# Fitting a minibinder to the strands of a lectin

The surface this binder covers, on a lectin from Autobranchia, centers on the target's first strand. That strand offers backbone hydrogen bonds to a partner, and beside it lies a hydrophobic patch bordered by polar and charged residues. The binder is a 73-residue miniprotein.

Target sequence: MATFVIKHKSGGKFLHHLKGQSNPGNDTNLVLYEGTHDQTHFVFDIEDDHWGYIRHVASGKVIHPYGGSLNPGNNTELVLHQDRHGGALLCIDSVNNAIRHNGGKFVHSNGGGKNKIQTV

Starting binder: KKKRIKVSKELDPLGLIIEVEFPGFDSKAELEKYKEKNKNNKFIQEFVKALLEAYELFDFDDDEDEVEIKIKN

Computed backbone of the complex, before any changes:
């Protein structure tokens, strides 16, 4: 099955989970860090139309805004979590040309530190 | 011997790049089967389409060990 990595263009860093361990727990933060390996691969599990979950291949957990809110605020950090629900629904589509959360916010790093990825 | 095939798309305005790594396909027919198997996944279909177009333009038999394809927005 095809997998993907998520790269931040300007920094050349990739999406990792904090510490990079092989079995990250729920609410393990996602961060930007150099390089790729087996723990930096994701798949997109389609749920409906262009909405679905970004699944961390190695753990089976999915990307969430922390707290699992249907409408997370700006600057909400992203984590891995086992649960699949409306607060974890994301899309990658040509209209927004972005990773968009179900609550209307986008995934990016521009508002945080060099290692942060969050909602805006 | 399977080639590493990467298809990437830059997401604007946020500066993220999605870089998809495909399993090696022995033939275009295998890629078409993969496309049909994943027909409900609009995310992957864009990347499969780009790979199919590149397959039409390139001979994958004796090229480089790695092929990179960039999707234009």

Every structure and binding outcome here is computed, and none is measured.

At the start, the binder's second strand, G15 to E21, pairs with target residues T3, V5, K7 and K9. Binder residues L11, L16, I18, V20 and F43 cover the patch, which includes the target's F4, I6, F44 and I92. Each trial makes one or more substitutions in the template, meaning the best binder so far, and is compared with it.

## Trial 1: I44V

Binder I44, in the second helix, only grazes target A2. Is the design a worse binder than the template after I44V?

Prediction: Yes, it binds worse.

Valine is one carbon shorter and keeps no steady contact with the target. So faint a contact hardly explains the decline, and the missing carbon may matter more to the binder's own packing. The template keeps I44.

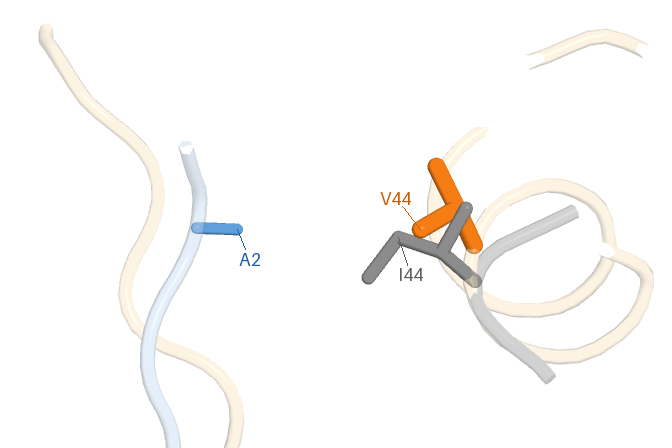
I44V near target A2, with the old side chain in gray, the new one in orange and the target in blue. Throughout, dashed lines are the polar contacts of just the one model drawn; a bond that most other predictions lack is treated as absent in the text.

## Trial 2: D12P

Binder D12 sits in the loop between the first two strands and shares a backbone hydrogen bond with target N97. Does D12P weaken the interaction?

Prediction: No, the interaction is essentially unaffected.

Proline gives up the hydrogen bond and rests against N97 instead. That packing, or a stiffer loop, may offset the loss. The template is unchanged.

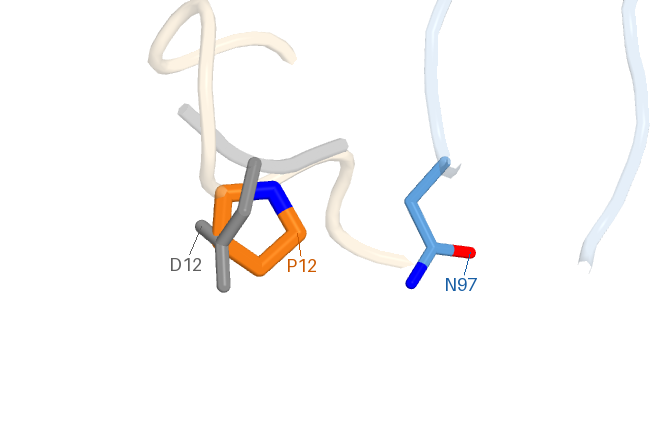
D12P beside target N97.

## Trial 3: P23W

Binder P23, in the loop after the second strand, lightly brushes target M1 and A2. Would P23W be worth keeping?

Prediction: No, binding declines sharply with it.

The binder can no longer be placed reliably on the target, so there are no new contacts to interpret. Proline may set the shape of this loop, or tryptophan may be too bulky here. P23 stays.

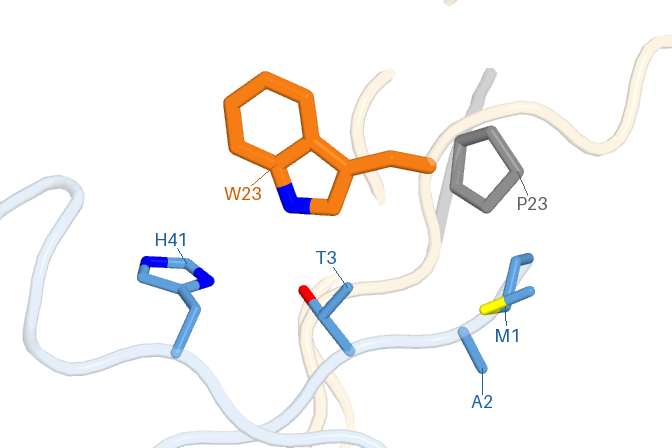
P23W with target M1, A2, T3 and H41.

## Trial 4: F43Y

From the second helix, binder F43 presses against target F4, F44 and I92. Is it true that F43Y would impair recognition of the target?

Prediction: True, recognition would be impaired.

Tyrosine leaves F4, lies against target F44, I46, H50, C91 and I92, and hydrogen bonds to the backbone of H50 and I92. Accommodating the hydroxyl seems to draw the ring away from F4, at a cost the added contacts do not repay. The template keeps F43.

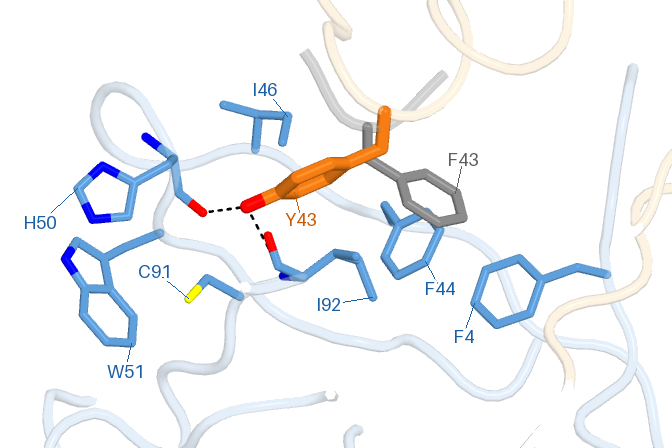
F43Y among target residues including F4, F44, H50 and I92.

## Trial 5: D12T + F43W

Binder D12 bonds to the backbone of target N97, while binder F43 covers target F4, F44 and I92. If D12T + F43W were made, would binding suffer?

Prediction: No, it would hold steady.

Threonine preserves the backbone bond and tryptophan keeps the same hydrophobic partners, although binder N41 loses its hydrogen bond to the backbone of target F44. A larger ring that still reaches F4 seems tolerable, but the two effects cannot be separated. Neither substitution is carried forward.

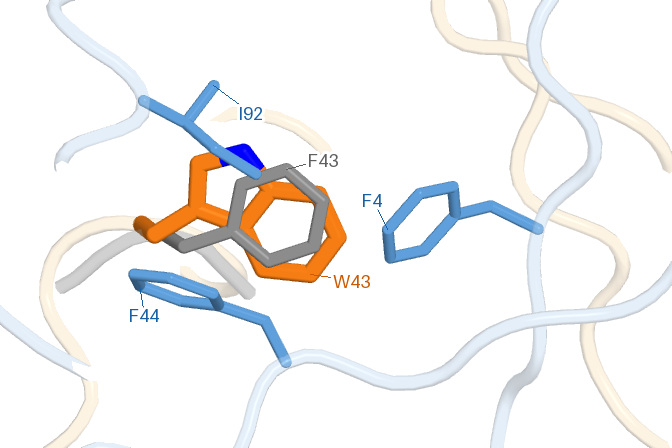
F43W with target F4, F44 and I92.

## Trial 6: L11I

Binder L11, on the first strand, nestles among target I92, N97, A98 and I99. Which binds more strongly, the L11I variant or the template?

Prediction: Neither; they look equivalent.

Isoleucine still meets N97 and A98 but no longer reaches I92 or I99. A hydrophobic side chain of the same size apparently serves well enough, even with different branching. L11 remains.

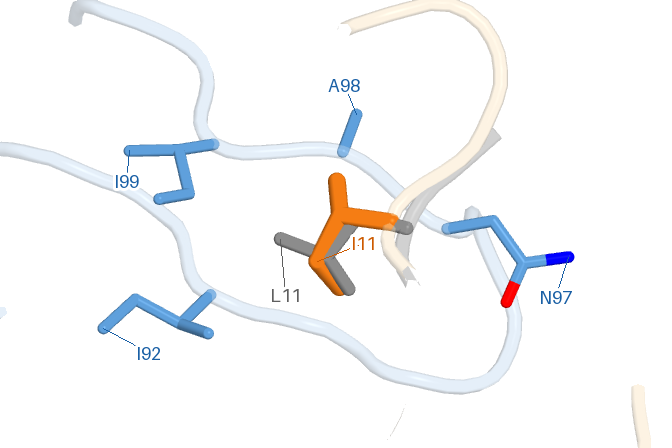
L11I with target I92, N97, A98 and I99.

## Trial 7: E19P

Binder E19, in the second strand, lies against target V5 and shares a backbone hydrogen bond with it. Does E19P make this a worse binder than the template?

Prediction: Yes, it binds far worse.

No dependable complex emerges. Proline lacks the amide hydrogen used in strand pairing and fits poorly within a strand. It also removes glutamate's charge, so both backbone and side chain could contribute. The substitution is dropped.

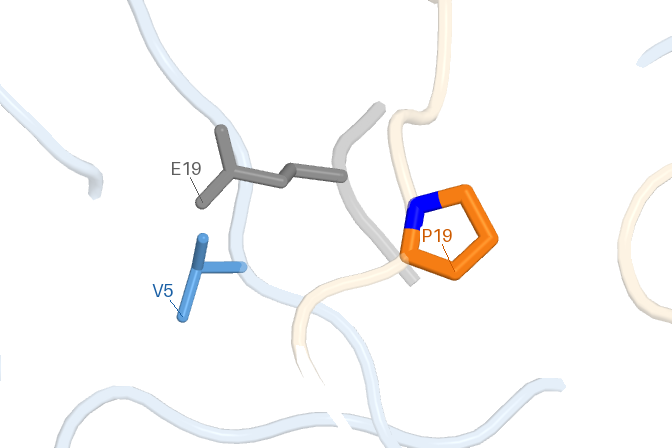
E19P beside target V5, with the variant laid onto the earlier design's pose.

## Trial 8: L11H

Binder L11 again starts out against target I92, N97, A98 and I99. Does L11H weaken the interaction?

Prediction: Yes, it weakens the interaction severely.

The binder's position on the target becomes uncertain. Since isoleucine is tolerated here, the likely problem is that histidine's flat, polar ring suits this largely hydrophobic spot poorly. The template keeps leucine.

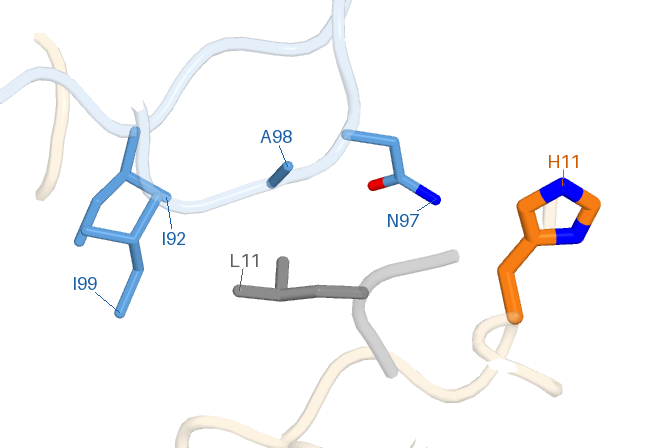
L11H overlaid on the earlier design's pose, with target I92, N97, A98 and I99.

## Trial 9: L14K + F22Y

In the loops flanking the binder's second strand, L14 touches target H108 and F22 touches target A2. Would L14K + F22Y be worth adopting?

Prediction: No, binding declines steeply with the pair.

There is no trustworthy bound arrangement to inspect. One substitution adds a long, positively charged side chain and the other a hydroxyl, and either or both could be responsible. Neither is kept.

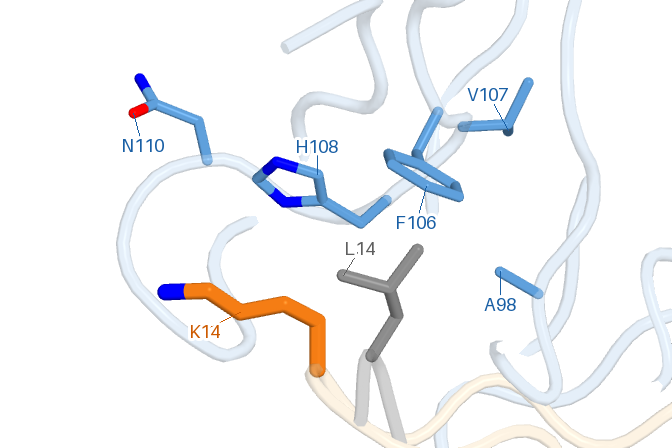
L14K with target A98, F106, V107, H108 and N110.

## Trial 10: Y55F

Binder Y55, in the second helix, has no lasting contact with the target. Is it true that Y55F would impair recognition?

Prediction: Not true; recognition stays steady.

Phenylalanine makes no lasting contact either, and the hydroxyl is probably too far from the interface to matter. The template stays as it is.

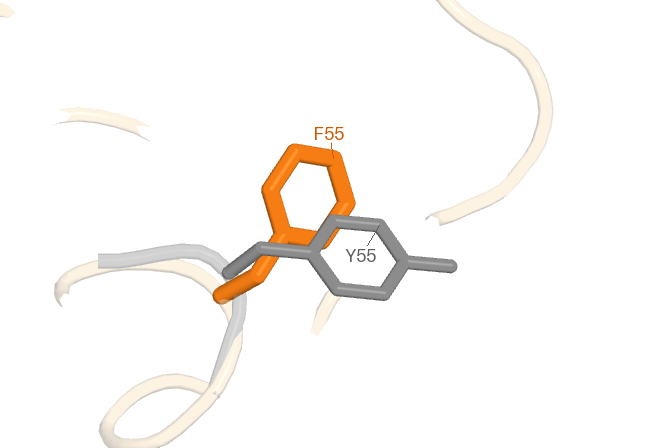
Y55F, with no target residue close enough to be drawn.

## Trial 11: E21F

Binder E21 ends the second strand with a backbone hydrogen bond to target T3. If E21F were made, would binding suffer?

Prediction: No, binding would improve.

Phenylalanine keeps that bond and adds packing against target V5 and H41. The ring probably helps by covering surface that glutamate leaves unused. E21F joins the template.

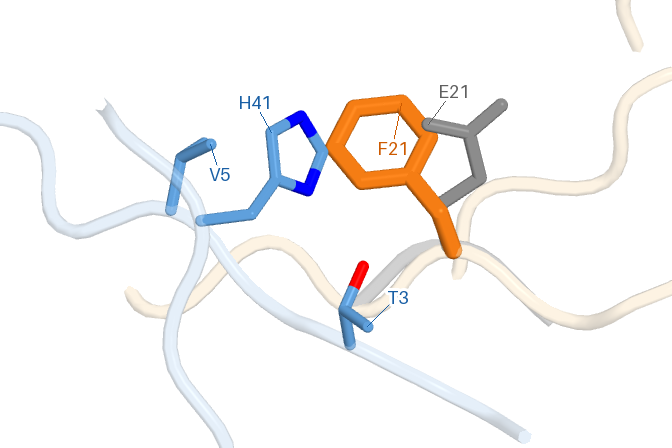
E21F with target T3, V5 and H41.

## Trial 12: F43V

In the updated template, binder F43 still spans target F4, F44 and I92. Which binds more strongly, the F43V variant or the template?

Prediction: The template binds more strongly.

Valine retains F44 and I92 but loses F4. Elsewhere, binder L16 gains contact with target V107, and binder P23 with target M1. Both valine and tyrosine lose F4, whereas tryptophan keeps it, which suggests that reaching F4 is central to this position's role. F43 stays.

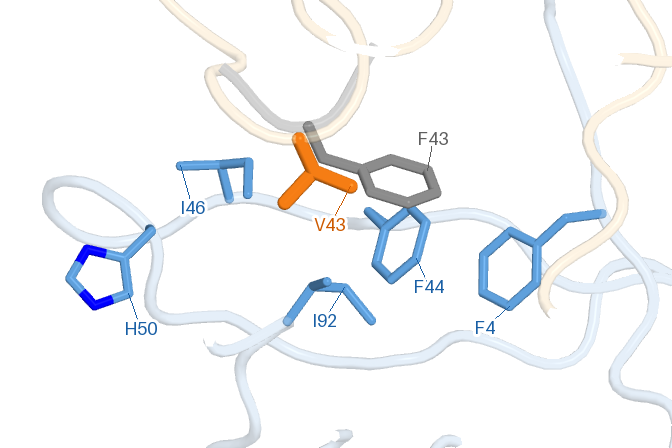
F43V with target F4, F44, I46, H50 and I92.

## Trial 13: E19L

Binder E19 pairs with the backbone of target V5 and also leans against that residue. Is the design a worse binder after E19L?

Prediction: Yes, it binds much worse.

The variant finds no convincing placement. Leucine can form normal strand hydrogen bonds, so proline's unusual backbone cannot be the whole story at this position. Both substitutions remove glutamate, whose charge or polarity may matter, though its contacts do not show why. E19 is retained.

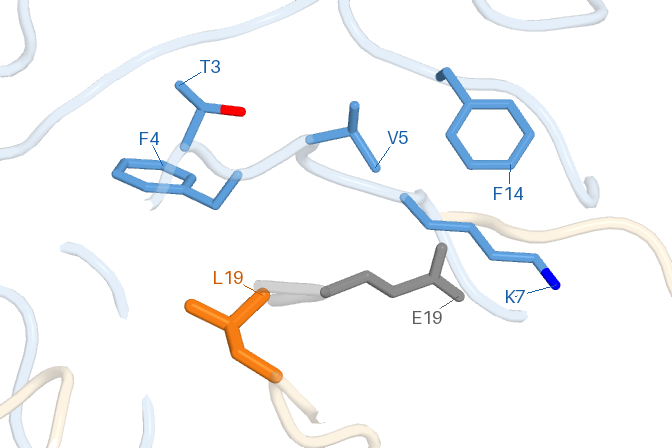
E19L laid onto the earlier design's pose, with target T3, F4, V5, K7 and F14.

## Trial 14: I18M

Binder I18 sits midway along the second strand, against target F4. Does I18M weaken the interaction?

Prediction: Yes, it weakens the interaction greatly.

The complex is too uncertain to assign contacts. Methionine is hydrophobic but flexible and unbranched, whereas isoleucine branches next to the backbone, a shape that favors strands and may fit F4 closely. The template keeps I18.

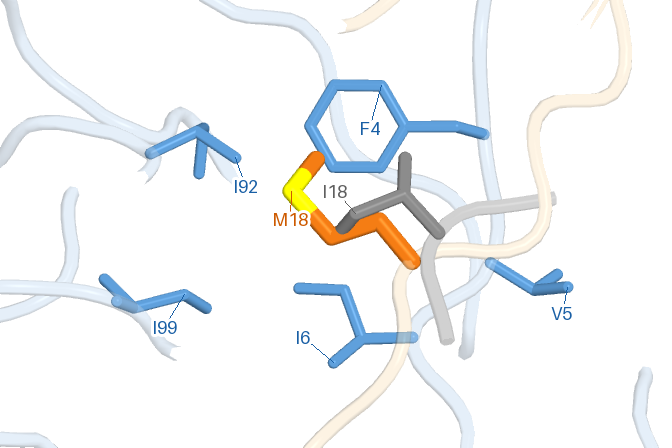
I18M with target F4, V5, I6, I92 and I99.

## Trial 15: F21K

Binder F21 bonds to the backbone of target T3 and covers target V5 and H41. Would F21K be worth keeping?

Prediction: No, binding declines with it.

Lysine holds on to T3 and H41 but loses V5, and binder N41 loses its hydrogen bond to the backbone of target F44. With glutamate and lysine both trailing phenylalanine, this spot seems to prefer a nonpolar ring to a flexible chain of either charge. F21 remains.

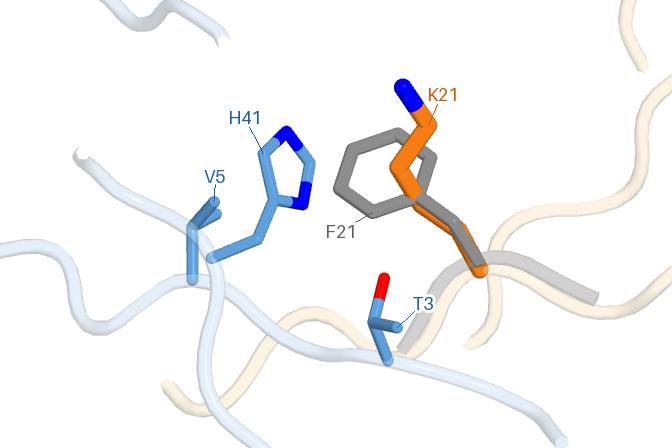
F21K with target T3, V5 and H41.

## Trial 16: I18L

Binder I18 contacts target F4, and leucine offers the same atoms with the branch one carbon farther out. Is it true that I18L would impair recognition?

Prediction: True, recognition would be badly impaired.

No reliable binding arrangement appears. Together with methionine, this suggests that size and hydrophobicity are insufficient here, and that the position of the branch matters. I18 stays.

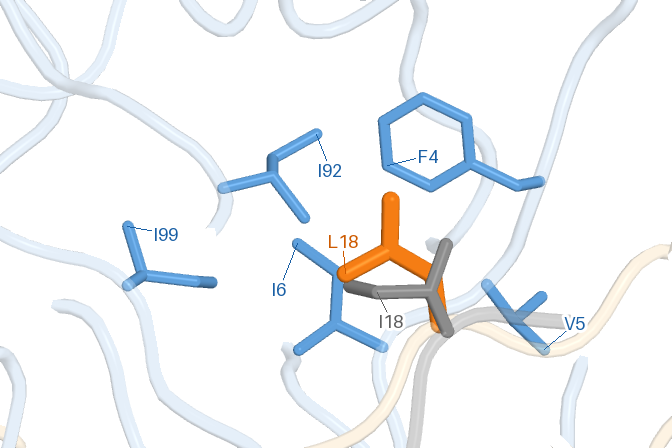
I18L with target F4, V5, I6, I92 and I99.

## Trial 17: L14S

In the current template, the binder's loop residue L14 only skims target H8 and H108. If L14S were made, would binding suffer?

Prediction: No, binding would actually improve.

Serine makes glancing contact with target N97, V107 and H108, and binder P23 now settles against target M1. These contacts do not clearly explain the gain. A small polar residue may suit the loop better than a poorly buried leucine. L14S joins E21F in the template.

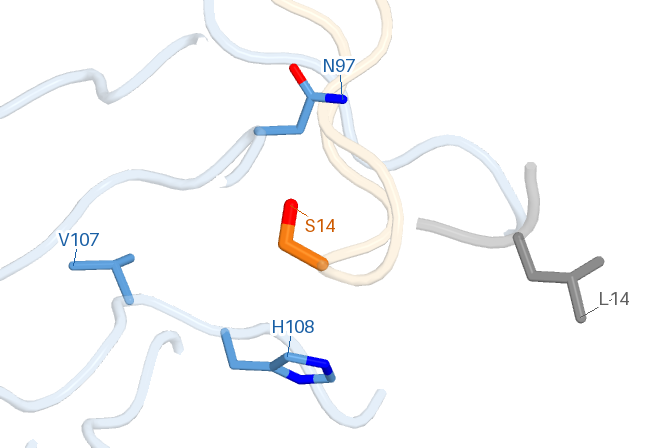
L14S with target N97, V107 and H108, the old binder laid onto the new pose.

## Trial 18: L16F + F25L

Binder L16, on the second strand, lies against target I6 and H8, while the binder's loop residue F25 has no persistent target contact. Which binds more strongly, the L16F + F25L variant or the template?

Prediction: The variant appears stronger.

F16 keeps I6 and H8 and extends to target V107, H108 and I117, while L25 remains out of steady contact. Binder Y34 gains packing against target A2, and binder E46 a hydrogen bond to target S94. Binder F21 loses target V5, so that contact seems dispensable here.

The larger ring at position 16 plausibly fills spare room, but neither substitution is tested alone, so the gain belongs to the pair. Both enter the template.

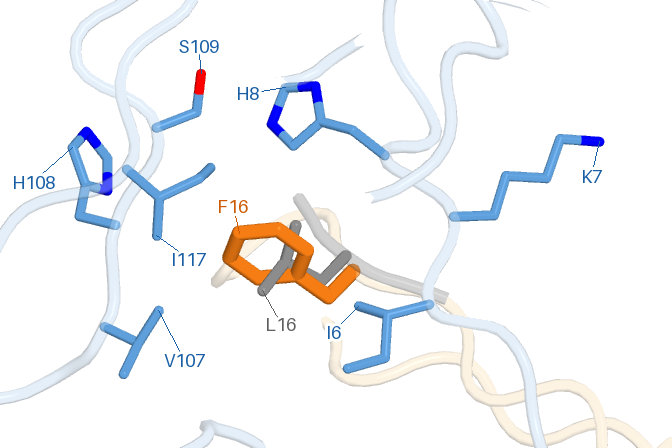
L16F among target residues including I6, H8, V107, H108 and I117.

## Trial 19: I18M

With F16 nearby on the same strand, binder I18 now touches both F4 and I6 of the target. In this setting, does I18M give a worse binder than the template?

Prediction: Yes, it binds far worse.

Once more the binder has no well-defined position. The same result in two templates supports the inference that isoleucine's shape matters here. The substitution is dropped.

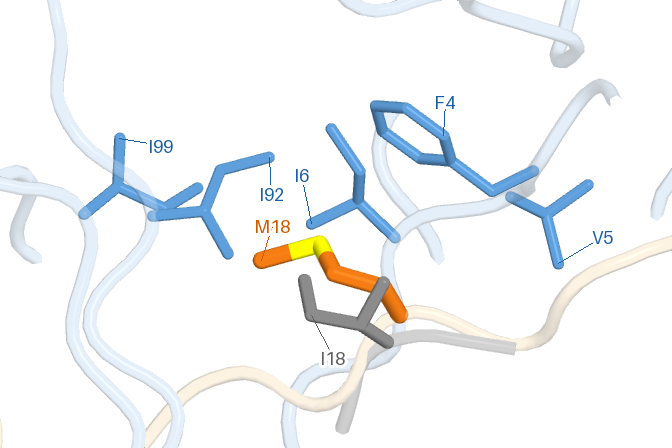
I18M with target F4, V5, I6, I92 and I99.

## What this target wants from a binder

The best design overall comes from trial 18 and carries L14S + L16F + E21F + F25L. It is predicted to bind far better than the starting binder, and its interface is modelled with confidence.

Final binder: KKKRIKVSKELDPSGFIIEVFFPGLDSKAELEKYKEKNKNNKFIQEFVKALLEAYELFDFDDDEDEVEIKIKN

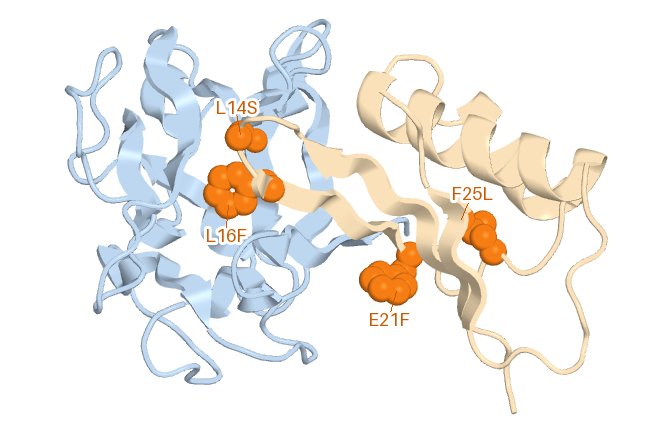
The final complex, with the target in pale blue, the binder in pale orange and side chains that differ from the start as orange spheres.

The predictions favor a binder strand, positions 15 to 21, that pairs with the backbone of target T3, V5, K7 and K9. Along it, they favor isoleucine at 18 against target F4 and I6, glutamate at 19, and phenylalanine at 21 against target H41. Phenylalanine at 16, tested only together with F25L, extends the packing to target V107, H108 and I117.

Around that strand, they favor an aliphatic residue at binder position 11, a small polar serine at 14, and an aromatic ring at 43 that reaches target F4 as well as F44 and I92. In the final model, binder S14 hydrogen bonds to the backbone of target N97. Salt bridges from binder E10 to target K9 and from binder K42 to target D49 appear in both the starting and final designs, though no trial tests them.

In the binder, the predictions argue against methionine or leucine at 18, proline or leucine at 19, histidine at 11, glutamate or lysine at 21, and tyrosine or valine at 43. They also disfavor P23W, I44V and the pair L14K + F22Y. Overall, they favor preserving the middle of the paired strand and refining the fit near its ends.